# Fitting a nanobody to an Enterococcus DUF1801 protein

How does a nanobody grip a surface that mixes oily side chains with polar groups and exposed backbone? It must cover the nonpolar parts while supplying hydrogen bonds to replace those made with water. The helices and loops of this site, on a DUF1801 domain-containing protein from Enterococcus, pose that problem.

Target sequence: MNSEKSYTQIKQLIEQETNQAGKSFTVGKFTGIGWLFIQHSPEEPASPLIAVKQYAKTVNIYVPIDENEPPLVEQYAQIFGKSNLGKTCIRISSLTPTRLDALKALVQKIKREAEQSA

Starting nanobody: EVQLVESGGGLVQPGGSLTLSCAASGFTISSYVVAWYRQAPGKKRELVAFIGINGKSGYMDSVKGRFTISRDNAKNSVYLQMNSLRAEDTAVYYCAAYRLNSDDESWGQGTLVTVSS

Co-folded model of the target and the binder:
């Protein structure tokens, strides 16, 4: 219940912005929902550029790292608070209209950059 | 009595500059994340810029390099400096504020910016 509303809103946002349904995926002990799957090498399974995992009190969003650029999540650090950021993730315990709009912008940027690299 | 009030909107020519203010009353803005939004006629409201409690700022791509957000906690206010204005910047501009661990977000009533010859 605590994270259920945020989880639903975040999944809907990503599906709307990517025009695709999320797909369950597992890597090791990590199971989540992913979008924008990329085949990095023929020897490895495709991996999502955007992933979401629901926890009891948070929803975590995972995004790509570009080694030549500052981490994408840091662009939005002030909206979410530094304590809620890792290098590749945003930990969501509460969701405001501004946080939702920032997530939308982040997803759109990831999608645009993925399309340009194709 | 908790209020955000935007001011500083007006008519300006393309290439011009304008400074918007967002003044807080009934609460102390220093512990709030503040965002500027805009809404053009017939369009959805869109995020433009934001500033954290530590004074670090961020911008959407459409205004990066042209707009600067700042905060003055002594005046309980946040500002948006808009340079190199274009016709597509015409909109009602709103400020919004929230604390990091709250679902509540406060909004101002807006100030109109018109960029036109």
């Amino acid at each position: 219940m605590n994270s259920e509303k945020s989880y639903t809103q975040i999944k809907q946002l990503i599906e709307q912005e990517t025009n695709q349904a999320g797909k369950s995926f597992t890597v090791g002990k990590f199971t989540g929902i992913g979008w924008l799957f990329i085949q990095h090498s023929p020897e490895e399974p495709a991996s999502p550029l955007i992933a979401v995992k629901q926890y009891a009190k948070t929803v975590n969003i995972y995004v790509p790292i570009d080694e030549n650029e500052p981490p994408l999540v840091e662009q939005y650090a002030q909206i979410f608070g530094k304590s809620n950021l890792g290098k590749t993730c945003i930990r969501i315990s509460s969701l405001t209209p501004t946080r939702l709009d920032a997530l939308k912008a982040l997803v759109q940027k990831i999608k645009r950059e993925a399309e340009q690299s194709a | 009595e908790v209020q955000l009030v935007e001011s500083g909107g007006g008519l300006v020519q393309p290439g011009g500059s304008l400074t918007l203010s967002c003044a807080a009353s009934g609460f102390t803005i220093s512990s709030y994340v503040v965002a500027w939004y805009r809404q053009a006629p017939g369009k959805k409201r869109e995020l433009v810029a934001f500033i954290g409690i530590n004074g670090k700022s961020g911008y959407m791509d459409s205004v990066k390099g042209r707009f600067t957000i700042s905060r003055d906690n002594a005046k309980n206010s946040v500002y948006l400096q808009m340079n190199s204005l274009r016709a597509e910047d015409t909109a009602v501009y709103y400020c919004a504020a929230y604390r990091l661990n709250s679902d509540d977000e406060s909004w101002g009533q807006g100030t109109l910016v018109t960029v036109s010859s």

All structures and outcomes here are computed predictions, not laboratory measurements. Each mutant is made from, and compared with, the template, meaning the best design so far. Numbering is sequential along each chain, and residues belong to the binder unless marked as the target's.

## Mutant 1

What does S31N + N54D + Y98A do, with one swap in each CDR?

It is predicted to be severely damaging. S31 has no steady contact, but N54 hydrogen-bonds to target Q78, and Y98 bonds to the backbone of target I79 while resting against target T96, T98 and R99. The mutant cannot be placed reliably. Losing tyrosine's ring and hydroxyl is a likely cause, though the swaps are not separated.

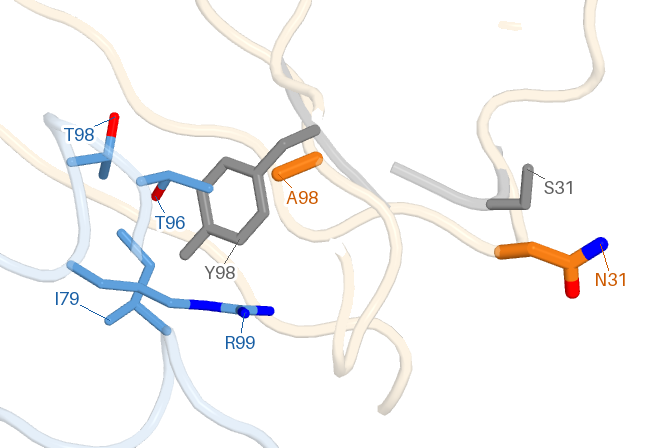
Y98A and S31N are shown with target I79, T96, T98 and R99, with old side chains gray, new ones orange and target residues blue. In every panel, a dashed line is a polar contact in that particular model; a bond that most other predictions lack is treated as absent in the text.

## Mutant 2

How does F50I + D103E fare?

It is a far poorer predicted binder, with no dependable binding geometry. In the template, F50 of CDR2 lies against target Y76, Q78 and I79, and D103 of CDR3 hydrogen-bonds to the backbone of target L95. Glutamate preserves the charge, whereas isoleucine gives up a flat ring, arguably the larger change.

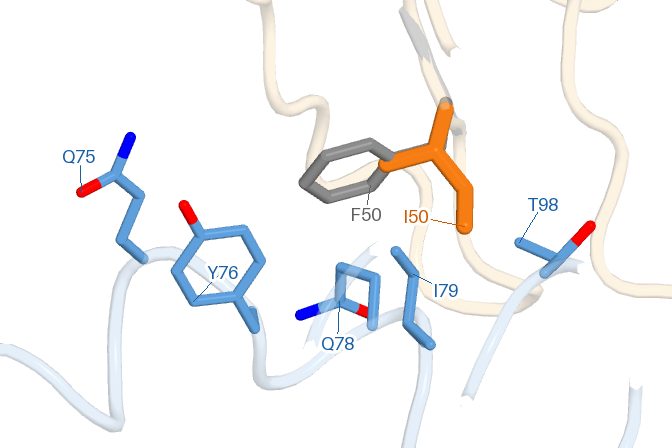
F50I is overlaid on the template's pose beside target Y76, Q78 and I79.

## Mutant 3

What follows from E105Q, which turns a CDR3 acid into an amide?

The swap is expected to enhance affinity, and this mutant becomes the template. E105 contacts target T96, P97 and T98, hydrogen-bonding to the side chain and backbone of the last. Glutamine keeps those bonds and adds one to target T96. An amide can donate as well as accept hydrogen bonds and is easier to bury than a charge, which may suit these threonines.

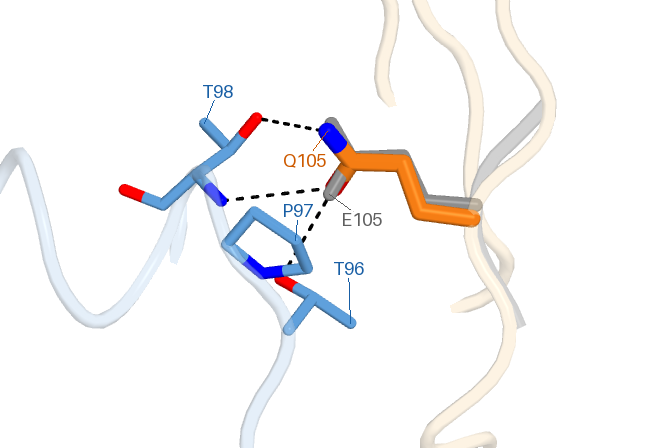
E105Q is shown with target T96, P97 and T98.

## Mutant 4

Does L100M in CDR3 make a difference?

It is predicted to be tolerated without benefit, so the template keeps leucine. Both residues lean on target G81 and hydrogen-bond through their backbone to target S94 and R99. Methionine also reaches target F80, but that contact brings no evident gain.

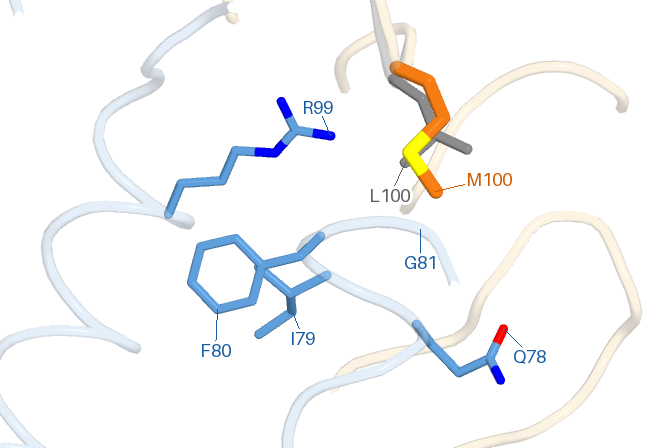
L100M appears beside target F80, G81 and R99.

## Mutant 5

What happens to CDR3 with Y98A + Q105E?

Predicted binding diminishes sharply, and no trustworthy pose emerges. Alanine cannot supply tyrosine's bond to the backbone of target I79, and glutamate restores the residue that lacked a bond to target T96. Since the starting design docks with E105, Y98A is probably the larger problem.

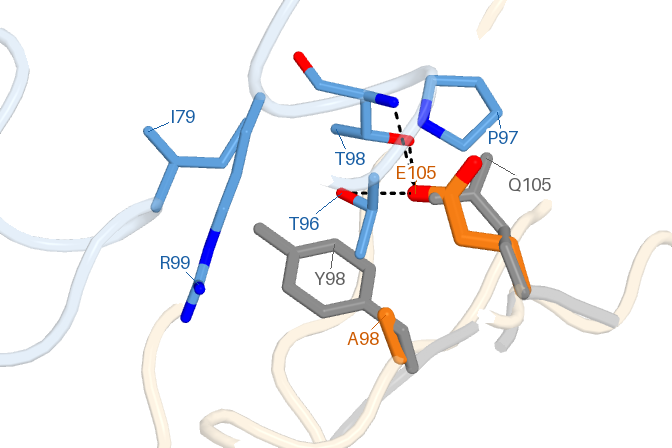
Y98A and Q105E are drawn with target I79 and T96 through R99.

## Mutant 6

How does G52L + N101D compare with the template?

The pair is expected to reduce affinity greatly. G52 in CDR2 grazes target Q78, and N101 in CDR3 grazes target S94. The mutant sits differently, with leucine against target E74 and Q75 and aspartate just reaching target A105. Perhaps the original pose has no room for leucine, although either swap could contribute.

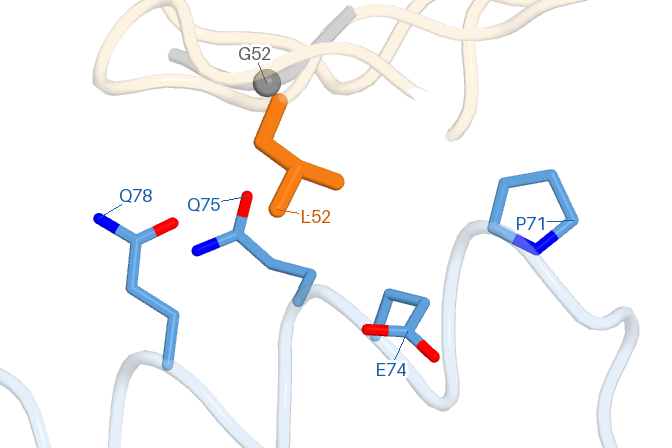
G52L is shown near target E74, Q75 and Q78, with the old binder overlaid on the new pose.

## Mutant 7

What is the effect of I29L + S57A + D103S?

The combination is predicted to be advantageous, and all three swaps enter the template. Positions 29 in CDR1 and 57 in CDR2 have no steady contact before or after. D103 rests on target S94 and bonds to the backbone of target L95, whereas serine only brushes target S94, L95 and T96. These contacts do not explain the gain.

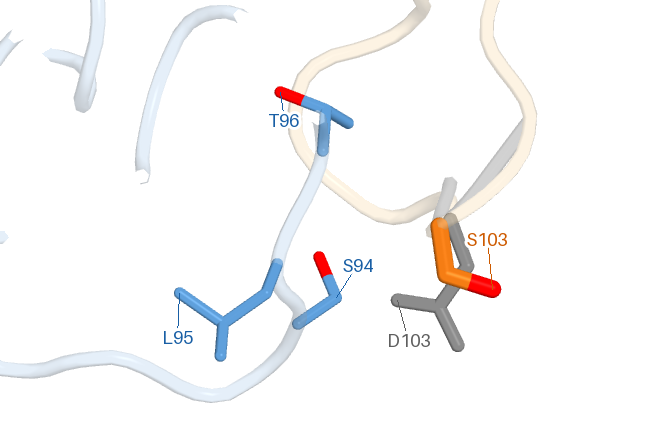
D103S is shown with target S94, L95 and T96.

## Mutant 8

Where does F50I + K56F + S103I rank?

It is a much poorer predicted binder, and its placement is uncertain. It removes the ring covering target Y76, Q78 and I79, replaces the lysine lying on target Q78, and puts an oily group at a position near target S94. F50I is again a suspect, but is not isolated.

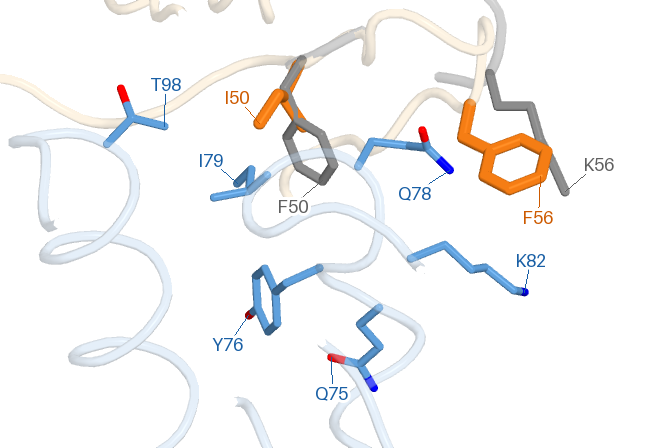
F50I and K56F are overlaid on the template's pose near target Y76, Q78, I79 and K82.

## Mutant 9

What comes of N54Q + S102T, each adding one carbon?

Together they are expected to reduce affinity. N54 lightly touches target Q78, while glutamine finds no steady partner. Position 102 in CDR3 keeps its backbone hydrogen bond to target S94. So little changes that the cause is unclear.

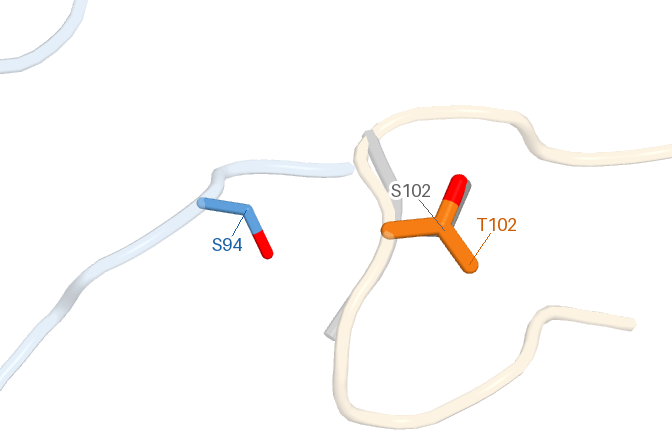
S102T is drawn beside target S94.

## Mutant 10

What does F50L do on its own?

It is predicted to be highly damaging, leaving no reliable pose. Leucine is hydrophobic too, so oiliness alone seems insufficient against target Y76, Q78 and I79. That patch probably needs phenylalanine's broad aromatic face, which also fits both mutants carrying F50I.

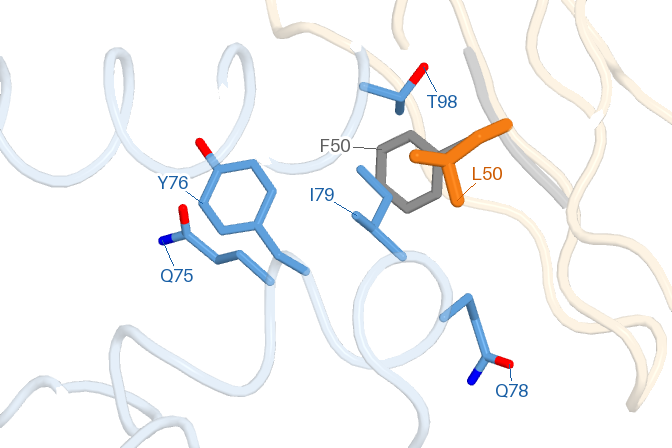
F50L is superimposed on the template's pose with target Y76, Q78 and I79.

## Mutant 11

How does the design respond to N54F in CDR2?

The swap is predicted to diminish binding. Asparagine's glancing contact with target Q78 disappears, and the ring gains no steady contact in return. Taken with mutant 9, this suggests that a small polar residue suits the position.

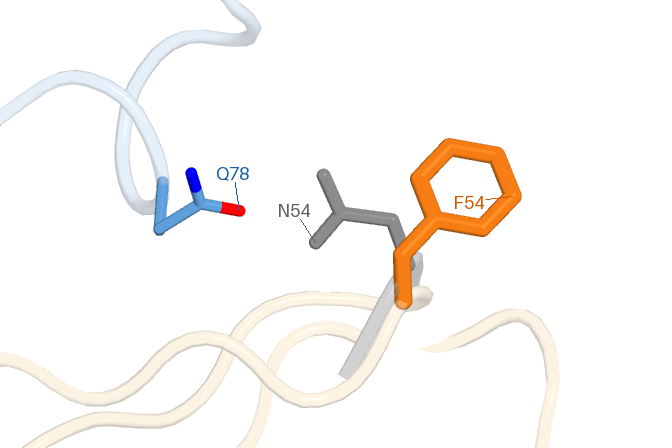
N54F is shown with target Q78.

## Mutant 12

What results from G52A + L100K + S103K?

Expected affinity falls steeply, and the mutant has no convincing pose. In the template, G52 skims target Q78, L100 lies on target G81, and S103 brushes target S94 through T96. The new lysines may be repelled by target R99 and K5, or alanine may crowd CDR2.

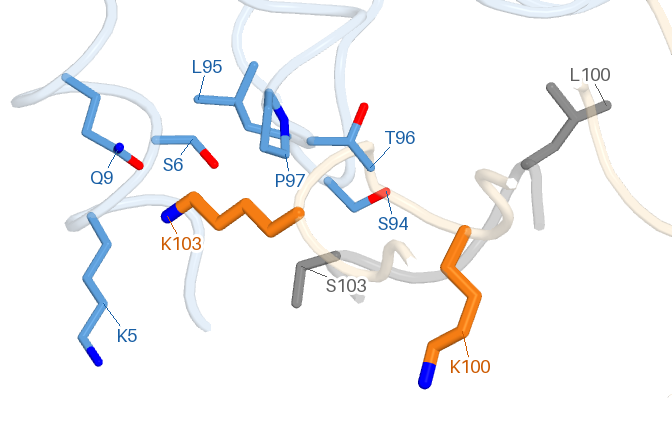
L100K and S103K are overlaid on the template's pose with target K5 and S94 through P97.

## Mutant 13

How does I53P + Y98A + S103D turn out?

It is predicted to be strongly damaging. Position 53 makes no steady contact either way. A98 only grazes target T96, losing tyrosine's packing and its bond to the backbone of target I79. Meanwhile D103 regains its bond to the backbone of target L95, V33 meets target I79, and the A57 backbone bonds to target Q78. These gains apparently cannot replace the tyrosine, though proline may also strain CDR2.

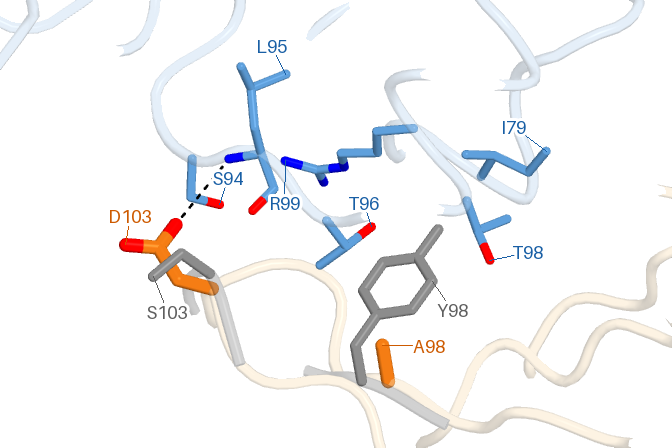
Y98A and S103D appear with target I79, L95, T96, T98 and R99.

## Mutant 14

What do the two acids of N54D + S103E bring?

They are predicted to boost binding, and both join the template. D54 loses the faint contact with target Q78, while E103 settles against target S94, which serine only brushed. Elsewhere, K56 leaves target Q78, the A57 backbone hydrogen-bonds to that residue, and framework M60 meets target Y76. The gain may reflect this adjusted fit, and neither swap can take sole credit.

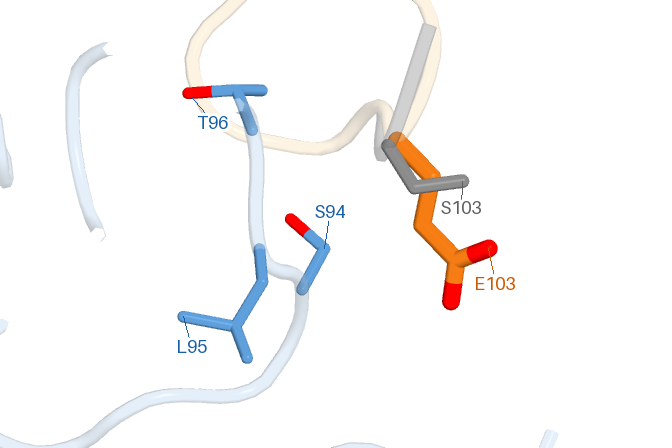
S103E is shown beside target S94, L95 and T96.

## Mutant 15

What happens when Q105R places a positive charge in CDR3?

The result is a far poorer predicted binder that cannot be positioned with confidence. Glutamine lies against target T96 and P97 and hydrogen-bonds to target T96 and T98. Arginine is longer and its side chain cannot accept hydrogen bonds, so it probably misfits a site that accommodates glutamine or glutamate.

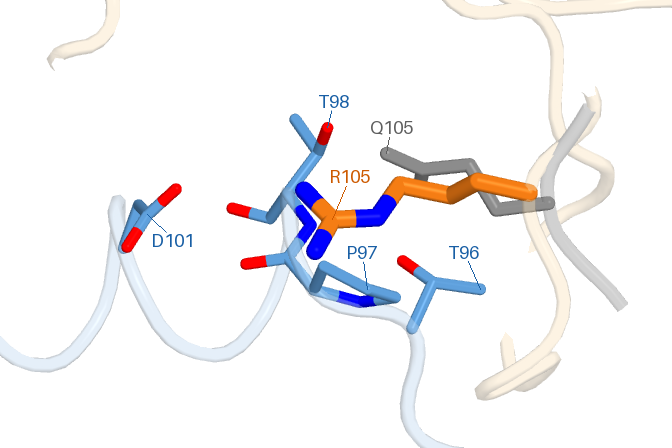
Q105R is overlaid on the template's pose near target T96, P97, T98 and D101.

## Mutant 16

How does F50V + Y98E + Q105Y fare?

This set is expected to reduce affinity drastically, and no credible pose remains. It removes both rings that contact target I79 and puts a bulky one in place of the amide bonded to target T96 and T98. Any of these changes could account for the loss.

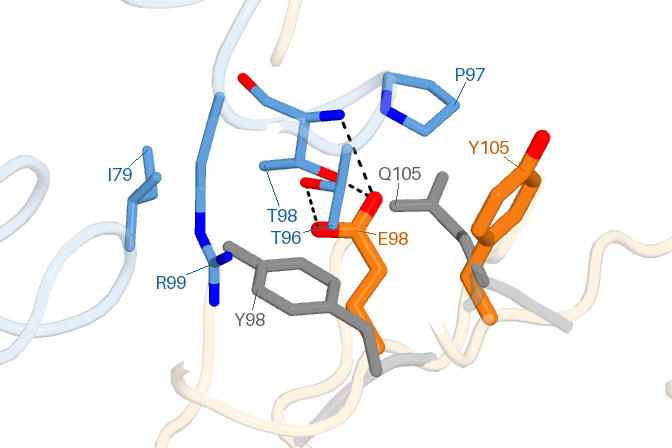
Y98E and Q105Y are drawn with target I79 and T96 through R99.

## Mutant 17

What does trimming a CDR2 side chain with I51V do?

Predicted binding is essentially unchanged, and the template keeps isoleucine. Either residue makes only slight contact with target Q78. A salt bridge appears between E103 and target K5, without evident benefit.

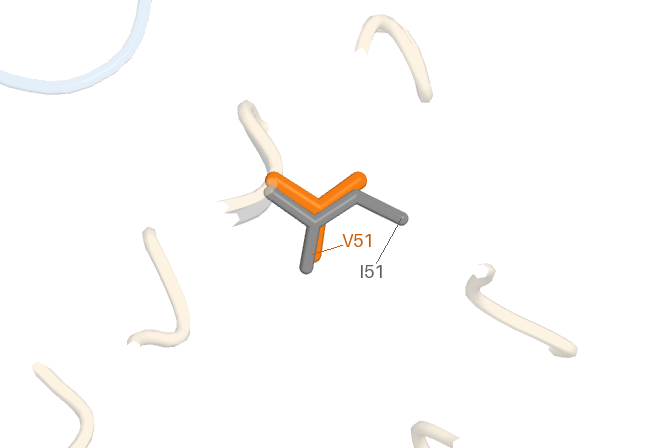
I51V is shown with no target residue close enough to draw.

## Mutant 18

What follows from E103Y + Q105S in CDR3?

The pair is predicted to be very damaging, leaving the pose unresolved. Tyrosine replaces the acid resting on target S94, and serine is probably too short to reproduce glutamine's bonds to target T96 and T98. Their separate effects are unknown.

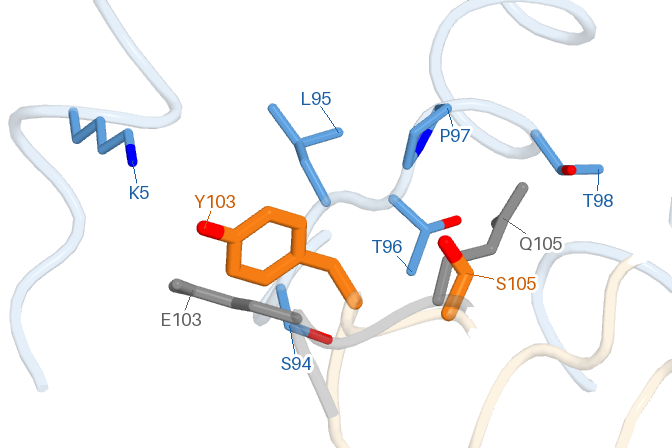
E103Y and Q105S are overlaid on the template's pose with target K5 and S94 through T98.

## What this target wants

Mutant 14 is the best design overall and a far better predicted binder than the start. It carries I29L + N54D + S57A + D103E + E105Q, and its interface is modelled with confidence.

Final sequence: EVQLVESGGGLVQPGGSLTLSCAASGFTLSSYVVAWYRQAPGKKRELVAFIGIDGKAGYMDSVKGRFTISRDNAKNSVYLQMNSLRAEDTAVYYCAAYRLNSEDQSWGQGTLVTVSS

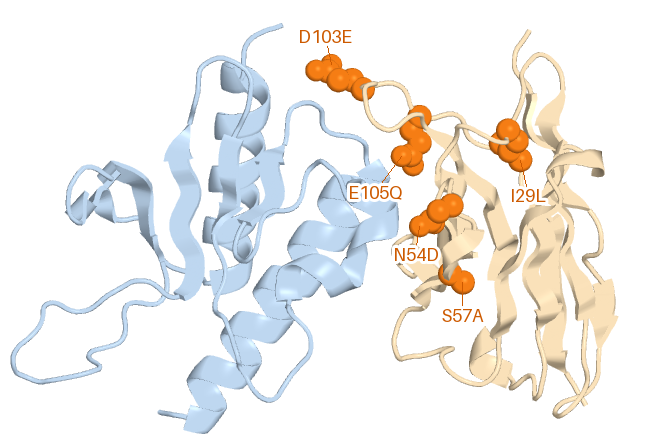
The final complex shows the target in pale blue, the binder in pale orange and side chains that differ from the start as orange spheres.

The predictions favor two aromatic anchors and an amide. F50 covers target Y76, Q78 and I79, where even leucine is a poor substitute. Y98 spans target I79, T96, T98 and R99 and bonds to the target backbone; every mutant lacking it fares far worse, although each carries other swaps. Q105 bonds to target T96 and T98 and is preferred over glutamate or arginine.

Around them, L100 covers target G81, and the backbones of A57, L100 and S102 bond to target Q78, R99 and S94, respectively. The framework contributes Y37 at target T98 and D101, M60 at target Y76, and W107 at target P97. Acids at 54 and 103 are favored as a pair, while methionine at 100 and valine at 51 are tolerated.

The predictions argue against removing either anchoring ring, placing arginine at 105 or adding bulk at 54. With less certainty, because the evidence comes from combined swaps, they also favor keeping glycine at 52 and avoiding lysines at 100 and 103.